Q: A phenylalanine on a helix marks the site on our target, an SCP2 domain-containing protein from a Candidatus Lokiarchaeota archaeon.

The target sequence is: MAEKPKKKKKRARGFAGVIAKQLEPINNNPKFQERYKDEKFKILLNAKDGRYAALIKVDNGKLEVDGIKNQPKENLSQEELEWDGFLELKTDDFFKMAMGEISTLGMIRRLIFRQMKIKGTKYVQQLDKLFKYLEP

The starting nanobody is: QVQLVETGGGLVQPGGSLKLSCAASGSISSFGALGWYRQAPGKQRELVATMLSDDYTYSEDSVKGRFTISRDNAKNTVYLQMNSLKPEDTAVYYCNARPHPASTTQYWGQGTQVTVSS

Predicted starting complex, target first:
Amino acid sequence: MAEKPKKKKKRARGFAGVIAKQLEPINNNPKFQERYKDEKFKILLNAKDGRYAALIKVDNGKLEVDGIKNQPKENLSQEELEWDGFLELKTDDFFKMAMGEISTLGMIRRLIFRQMKIKGTKYVQQLDKLFKYLEP
Amino acid sequence: QVQLVETGGGLVQPGGSLKLSCAASGSISSFGALGWYRQAPGKQRELVATMLSDDYTYSEDSVKGRFTISRDNAKNTVYLQMNSLKPEDTAVYYCNARPHPASTTQYWGQGTQVTVSS
Repeated sequence: MAEKPKKKKKRARGFAGVIAKQLEPINNNPKFQERYKDEKFKILLNAKDGRYAALIKVDNGKLEVDGIKNQPKENLSQEELEWDGFLELKTDDFFKMAMGEISTLGMIRRLIFRQMKIKGTKYVQQLDKLFKYLEP
Repeated sequence: QVQLVETGGGLVQPGGSLKLSCAASGSISSFGALGWYRQAPGKQRELVATMLSDDYTYSEDSVKGRFTISRDNAKNTVYLQMNSLKPEDTAVYYCNARPHPASTTQYWGQGTQVTVSS
């Protein structure tokens, strides 16, 4: 049976490109490779004010980030992308959260006023653990 | 350890401009987040602008459109161009570098004073 040629992966742009550049070096860490060797999950990060969501795919000790056009909204559906975790914020709020610039009260206010959406919180929290493999 | 040294602060009239420089003792191309913070007297330090890639920068609403972060990797230097300065921009400005945005490891400069006054 002939093996399909792999499609050449398009470079992620905008927000998704930033996420890819920050995370994909994790693939050079043997501790990440061993710890996640039997893991398979996806986390979708959607910057509400941008054009591309970042789909973070962890698959058997490898991490990839795809850019997904966030319009129409159906492109981001769990049925289409099979993501396990979902986080939606404005771009500025993603960076503020990552850099520890949003207080607990600020996070709660964003949830209440629908400035933040989260689903599959356990998987979204894996993102913090993934970044730790990039510490010097 | 990477050392960061800010220069370019000073006294300027309202409406004036300043360009801050942050010289790094090592390569800045390996840092996933470069930023400028400021601290006014009696206030907490606050984020002013950050750069996560050559293609991705942003600044806080209070300075948006007036301040621009940039870098020159060959010179290992981060810049903050500040235009249309206002008295409320008066603060000590600090350069910050992180291996990635969520890193517990951060490098700070000692700061440079910017004073906007008639």

What surrounds that residue?

A: It is the target's Phe95, in a greasy patch with Val18, Phe94, Ala98, Met99 and Phe131, bordered by polar residues such as Gln22, Asp92 and Glu135. Numbering runs sequentially along each chain, with no antibody scheme. Every structure and binding outcome here is computed, with nothing measured. Each step is compared with the parent sequence, the best design so far.

Q: What do G32Q and Y58P together do to affinity?

A: They are predicted to reduce it. In CDR1, Gln32 hydrogen-bonds to the backbone of the target's Lys21 and Gln22, where glycine bonded only to Gln22. In CDR2, Pro58 touches the target's Asp92, as tyrosine did. The binder's His100 loses its bond to the target's Glu135, but neither mutation can be blamed individually.

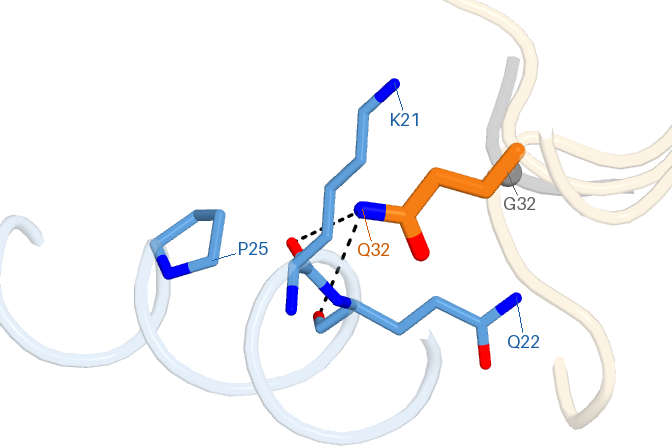
G32Q near Lys21, Gln22 and Pro25, with the old side chain gray, the new one orange and target residues blue. The close-ups each come from a single predicted structure, whose polar contacts are dashed; a bond that most other predictions lack is treated as absent in the text.

Q: Would the nanobody bind better or worse after S103D?

A: Far worse, by prediction. Ser103 in CDR3 hydrogen-bonds to the target's Glu135. Aspartate replaces that bond with a negative charge beside another, so repulsion is the likely cause.

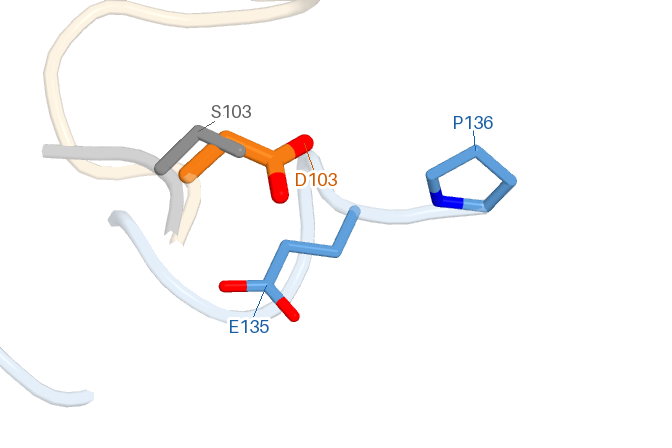
S103D beside the target's Glu135 and Pro136.

Q: If S53T were the only difference from the parent sequence, would binding remain the same?

A: Yes, roughly, in the model. Ser53 in CDR2 only grazes the target's Val18. The slightly larger threonine rests against the target's Lys21, to no evident benefit.

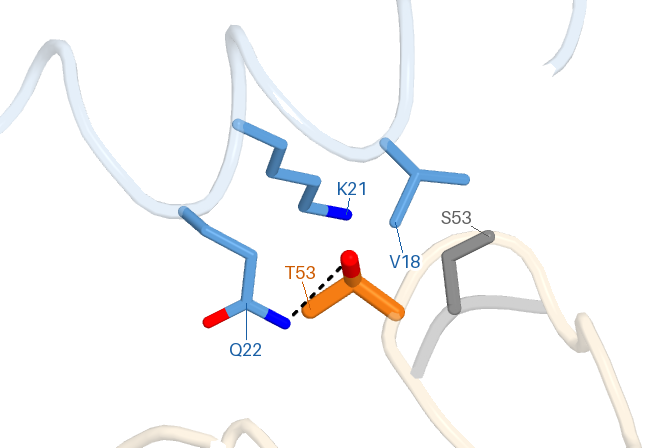
S53T with the target's Val18, Lys21 and Gln22.

Q: Would T104R count as affinity-maturing?

A: No, predicted affinity stays about flat. This CDR3 position bonds to the target's Glu135 through its backbone, which arginine does equally well. The new charge finds no partner.

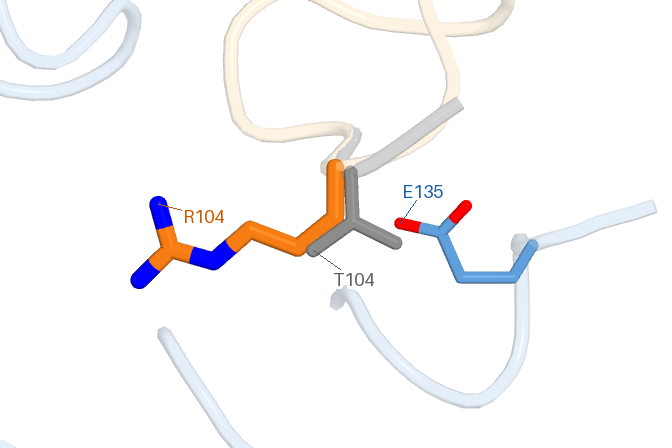
T104R next to the target's Glu135.

Q: Does H100E damage binding?

A: It does; predicted binding suffers badly. His100 in CDR3 lies against the target's Phe131 and Leu134, hydrogen-bonding to the Phe131 backbone and to Glu135. The variant cannot be placed reliably, so its contacts are unknown, but an acid near Glu135 is plausibly repelled.

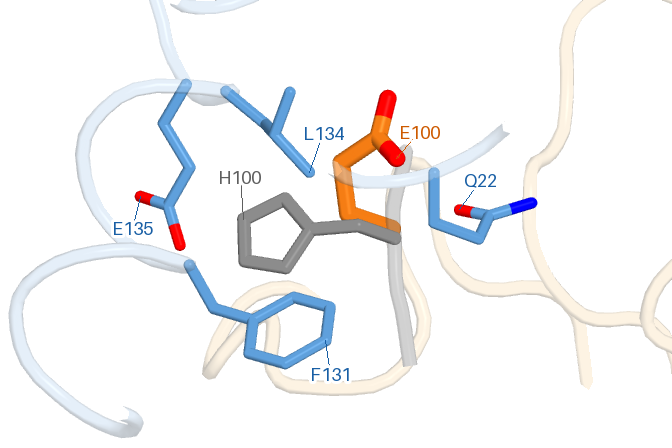
H100E with the target's Gln22, Phe131, Leu134 and Glu135.

Q: What does R98N do to affinity?

A: It sharply reduces predicted affinity. Arg98 in CDR3 lies along the target's Met99 and hydrogen-bonds to its backbone. The shorter asparagine bonds to the backbone of the target's Ala98 instead. The nanobody shifts and other CDR3 contacts are lost, suggesting that arginine's reach holds the loop in position.

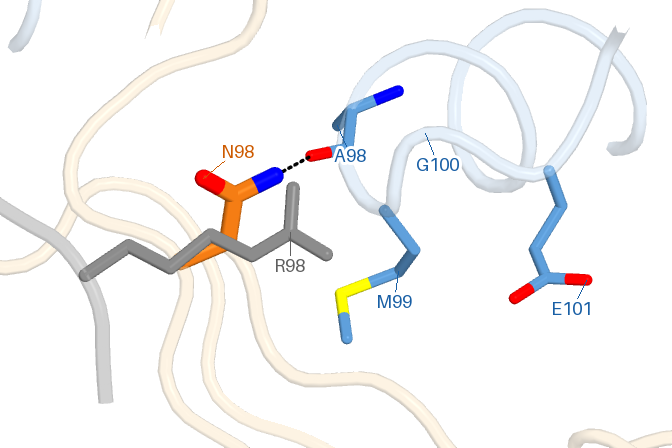
R98N near the target's Ala98, Met99, Gly100 and Glu101.

Q: Is binding better or worse after R98Y?

A: Apparently far worse, with no dependable arrangement predicted for the complex. A rigid ring probably cannot reproduce the flexible arginine's packing and backbone bond at the target's Met99.

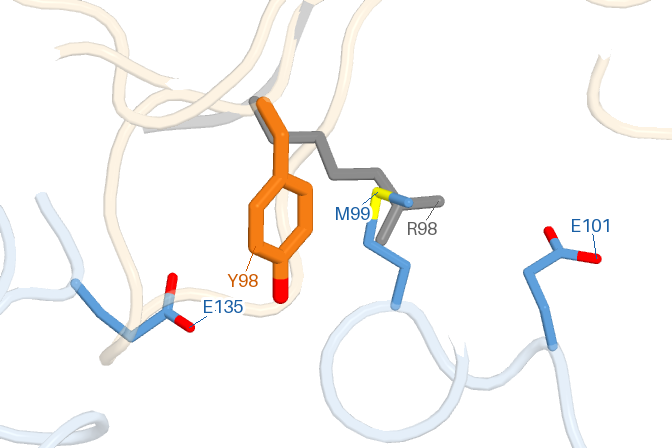
R98Y, laid onto the parent's pose, with the target's Met99, Glu101 and Glu135.

Q: With H100N and S103N as the only differences, would binding remain the same?

A: No, it is expected to decrease. Asn100 keeps only the contact with the target's Leu134, and Asn103 touches the target's Glu135 without serine's hydrogen bond. Both positions give up bonds, so either could be responsible.

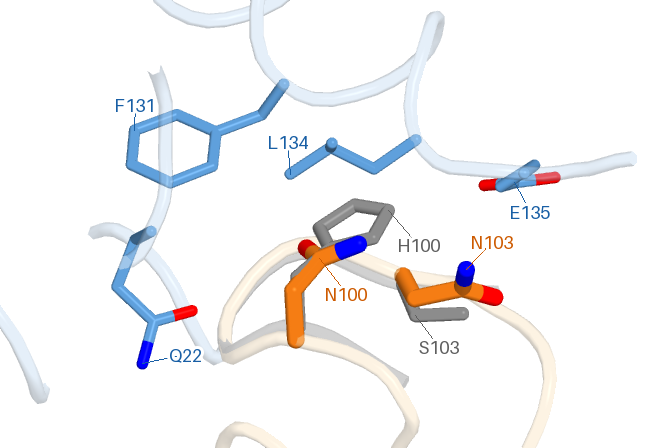
H100N and S103N among the target's Gln22, Phe131, Leu134 and Glu135.

Q: Would L52I with Y56N mature affinity?

A: No, computed affinity hardly moves. In CDR2, Ile52 keeps the target's Phe95 but releases Val18, while Asn56 trades tyrosine's contacts with the target's Thr91 and Phe95 for Val18. New polar links may compensate: the binder's Ser53 bonds to the target's Gln22, and its Asp54 pairs with the target's Lys21.

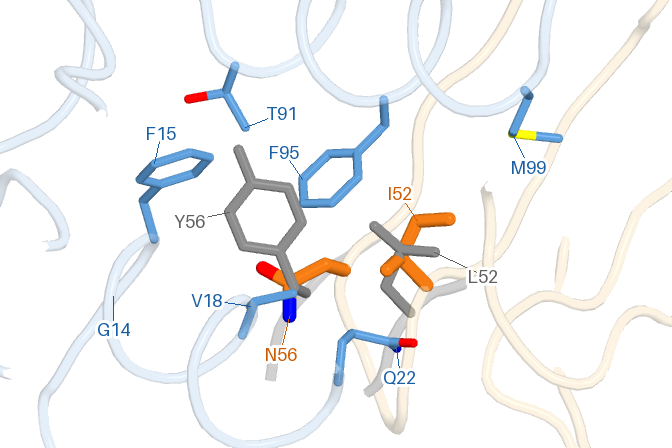
L52I and Y56N around the target's Val18, Thr91 and Phe95.

Q: Assess whether H100W damages binding.

A: It does; modelled binding suffers. Tryptophan still contacts the target's Phe131, Leu134 and Glu135 but makes neither of histidine's hydrogen bonds. Bulk alone seems a poor substitute.

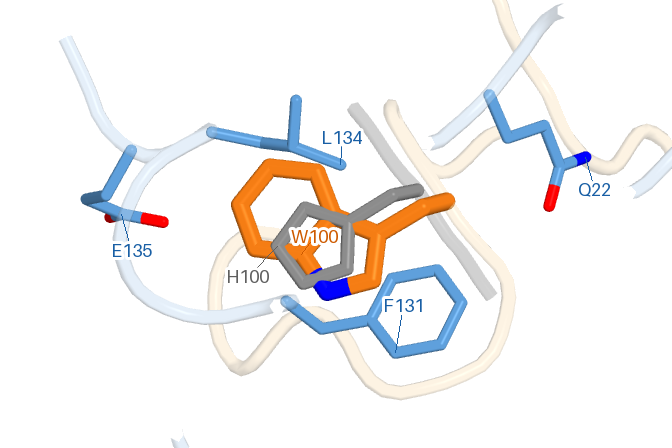
H100W against the target's Phe131, Leu134 and Glu135.

Q: What does A102F do to affinity?

A: It raises predicted affinity. Ala102 in CDR3 touches the target's Ala98 and Phe131. Phenylalanine also reaches the target's Phe94 and Met97, and its backbone bonds to that of Ala98. Filling this hydrophobic hollow probably explains the gain, and the variant becomes the parent sequence.

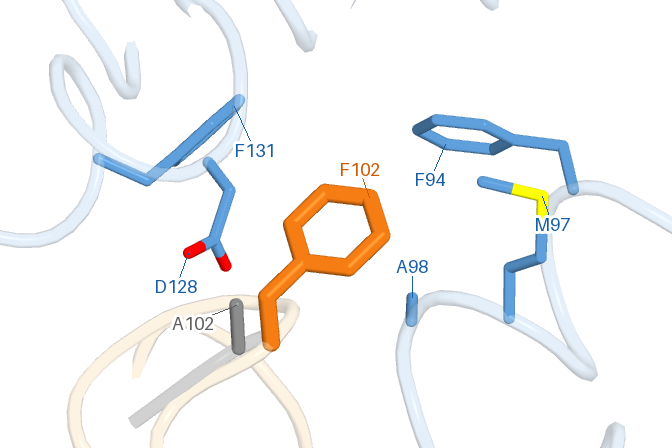
A102F among the target's Phe94, Met97, Ala98 and Phe131.

Q: Would it bind better or worse after H100Y and F102I?

A: Much worse, according to the prediction. His100, which in this parent bonds to the backbone of the target's Leu134, gives way to a tyrosine resting on the target's Gln22. Ile102 gains Leu134 but loses Phe94, Met97 and the backbone bond to Ala98. The binder's framework also loses contact with the target's Met99. Each mutation's share is unclear.

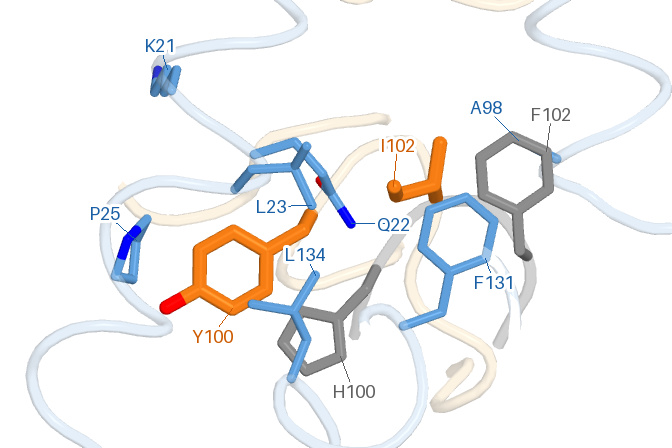
H100Y and F102I near the target's Gln22, Ala98, Phe131 and Leu134.

Q: If Y56E were the only difference, would binding hold steady?

A: No, it is predicted to fall steeply, and the complex cannot be modelled with confidence. Tyr56 now covers the target's Gly14, Phe15, Val18, Thr91 and Phe95. Since neutral asparagine was tolerated earlier, albeit alongside L52I, the problem may be charge on a greasy surface more than the missing ring.

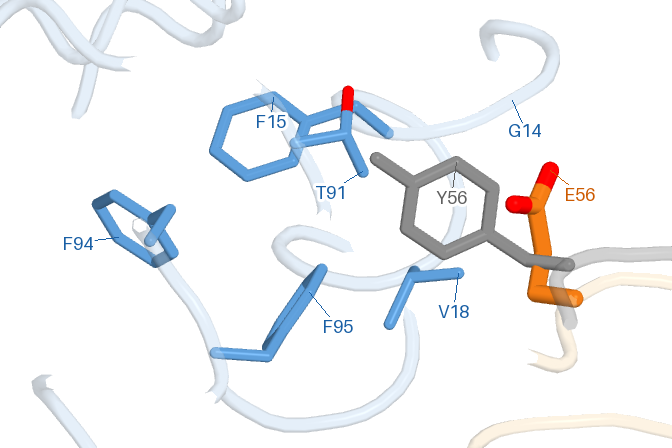
Y56E with the target's Phe15, Val18, Thr91 and Phe95.

Q: Would Y58R count as affinity-maturing?

A: Yes, it matures predicted affinity. Arginine keeps tyrosine's packing on the target's Asp92 and Phe95 and adds a salt bridge to Asp92. That seems to outweigh the like charge of the target's nearby Lys96. Arg58 joins the parent sequence.

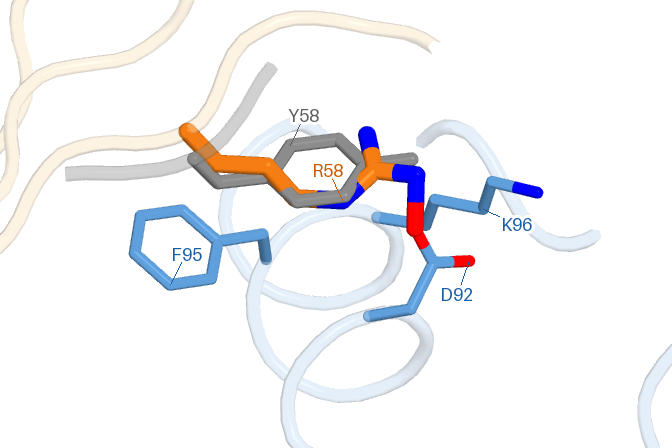
Y58R beside the target's Asp92, Phe95 and Lys96.

Q: Do P101I and T104E together damage binding?

A: They don't; modelled binding improves. In CDR3, Ile101 keeps proline's contacts with the target's Gln22, Ala98 and Phe131 and adds Phe94. It also bonds to Gln22 through its backbone, which now has the NH that proline lacks. Thr104 only brushed the target's Glu135 in this parent, whereas Glu104 bonds to it through the backbone and forms a salt bridge with the target's Lys132. Either could drive the gain, and both are carried forward.

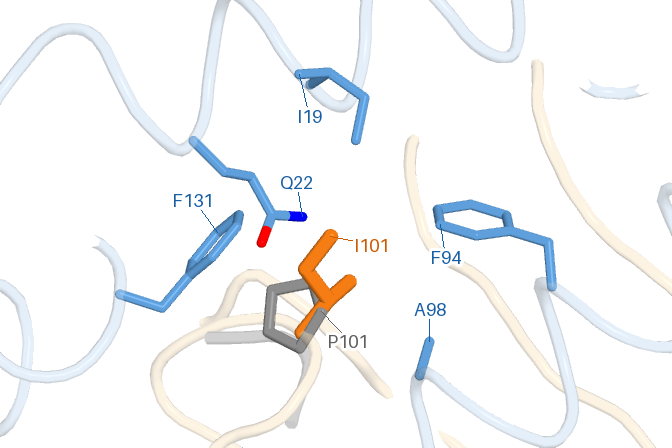
P101I among the target's Ile19, Gln22, Phe94, Ala98 and Phe131.

Q: What do D54E and F102A do to affinity?

A: They leave predicted affinity about where it is. Neither acid at CDR2 position 54 makes lasting contact with the target. Ala102 gives up the ring's packing but keeps the backbone bond to the target's Ala98.

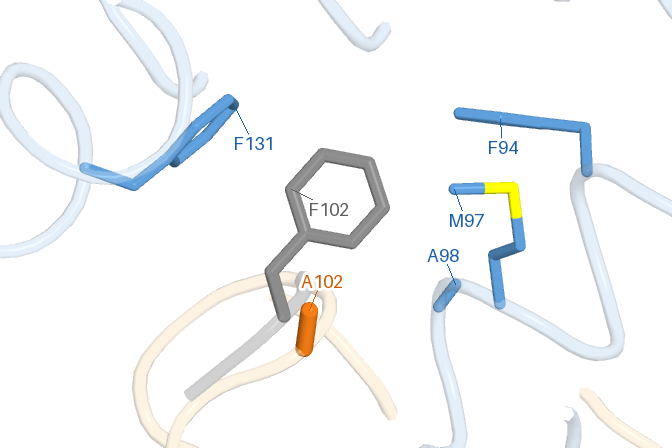
F102A with the target's Phe94, Met97, Ala98 and Phe131.

Q: Is binding better or worse after F102A alone?

A: Neither; it is expected to be similar. Again the packing goes and the backbone bond stays. The ring that helped earlier now seems dispensable, perhaps because Ile101 also covers the target's Phe94, Ala98 and Phe131. The parent sequence keeps Phe102.

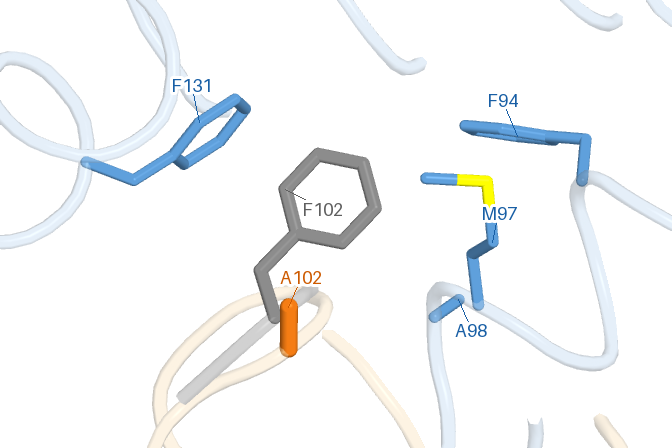
F102A alone, near the target's Phe94, Met97, Ala98 and Phe131.

Q: Which design comes out best overall?

A: The one carrying Y58R, P101I, A102F and T104E. It is predicted to bind far better than the starting nanobody, with a confidently modelled interface.

Its sequence is: QVQLVETGGGLVQPGGSLKLSCAASGSISSFGALGWYRQAPGKQRELVATMLSDDYTRSEDSVKGRFTISRDNAKNTVYLQMNSLKPEDTAVYYCNARPHIFSETQYWGQGTQVTVSS

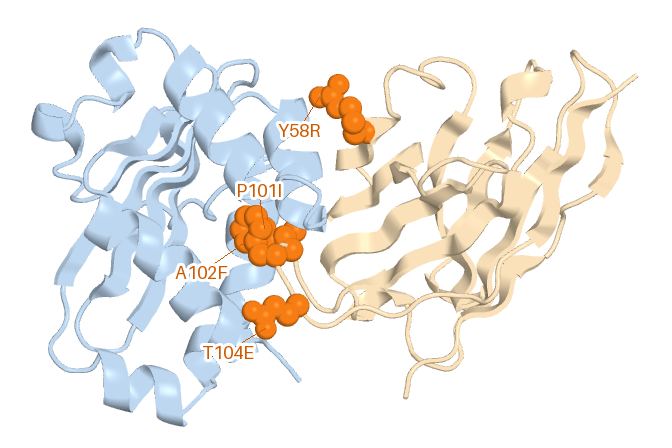
The final complex, with the target pale blue, the binder pale orange and side chains that differ from the start as orange spheres.

Q: What does this target want from a binder?

A: The predictions favor keeping the binder's Arg98, which reaches the backbone of the target's Met99, and His100, which combines packing with hydrogen bonds around the target's Phe131 and Glu135. Every design that replaces either fares worse. Ser103 suits Glu135 as a small, neutral hydrogen-bond donor.

They also favor hydrophobic cover for the target's Phe94, Ala98 and Phe131 from binder positions 101 and 102, though a large residue at both may be unnecessary. Leu52 and Tyr56 cover the target's Val18 and Phe95, with some room for neutral alternatives.

At the rim, they favor complementary charge: Arg58 for the target's Asp92, and possibly Glu104 for its Lys132. The changes to avoid are acids at binder positions 100 and 103, close to Glu135, and at 56, over the greasy patch.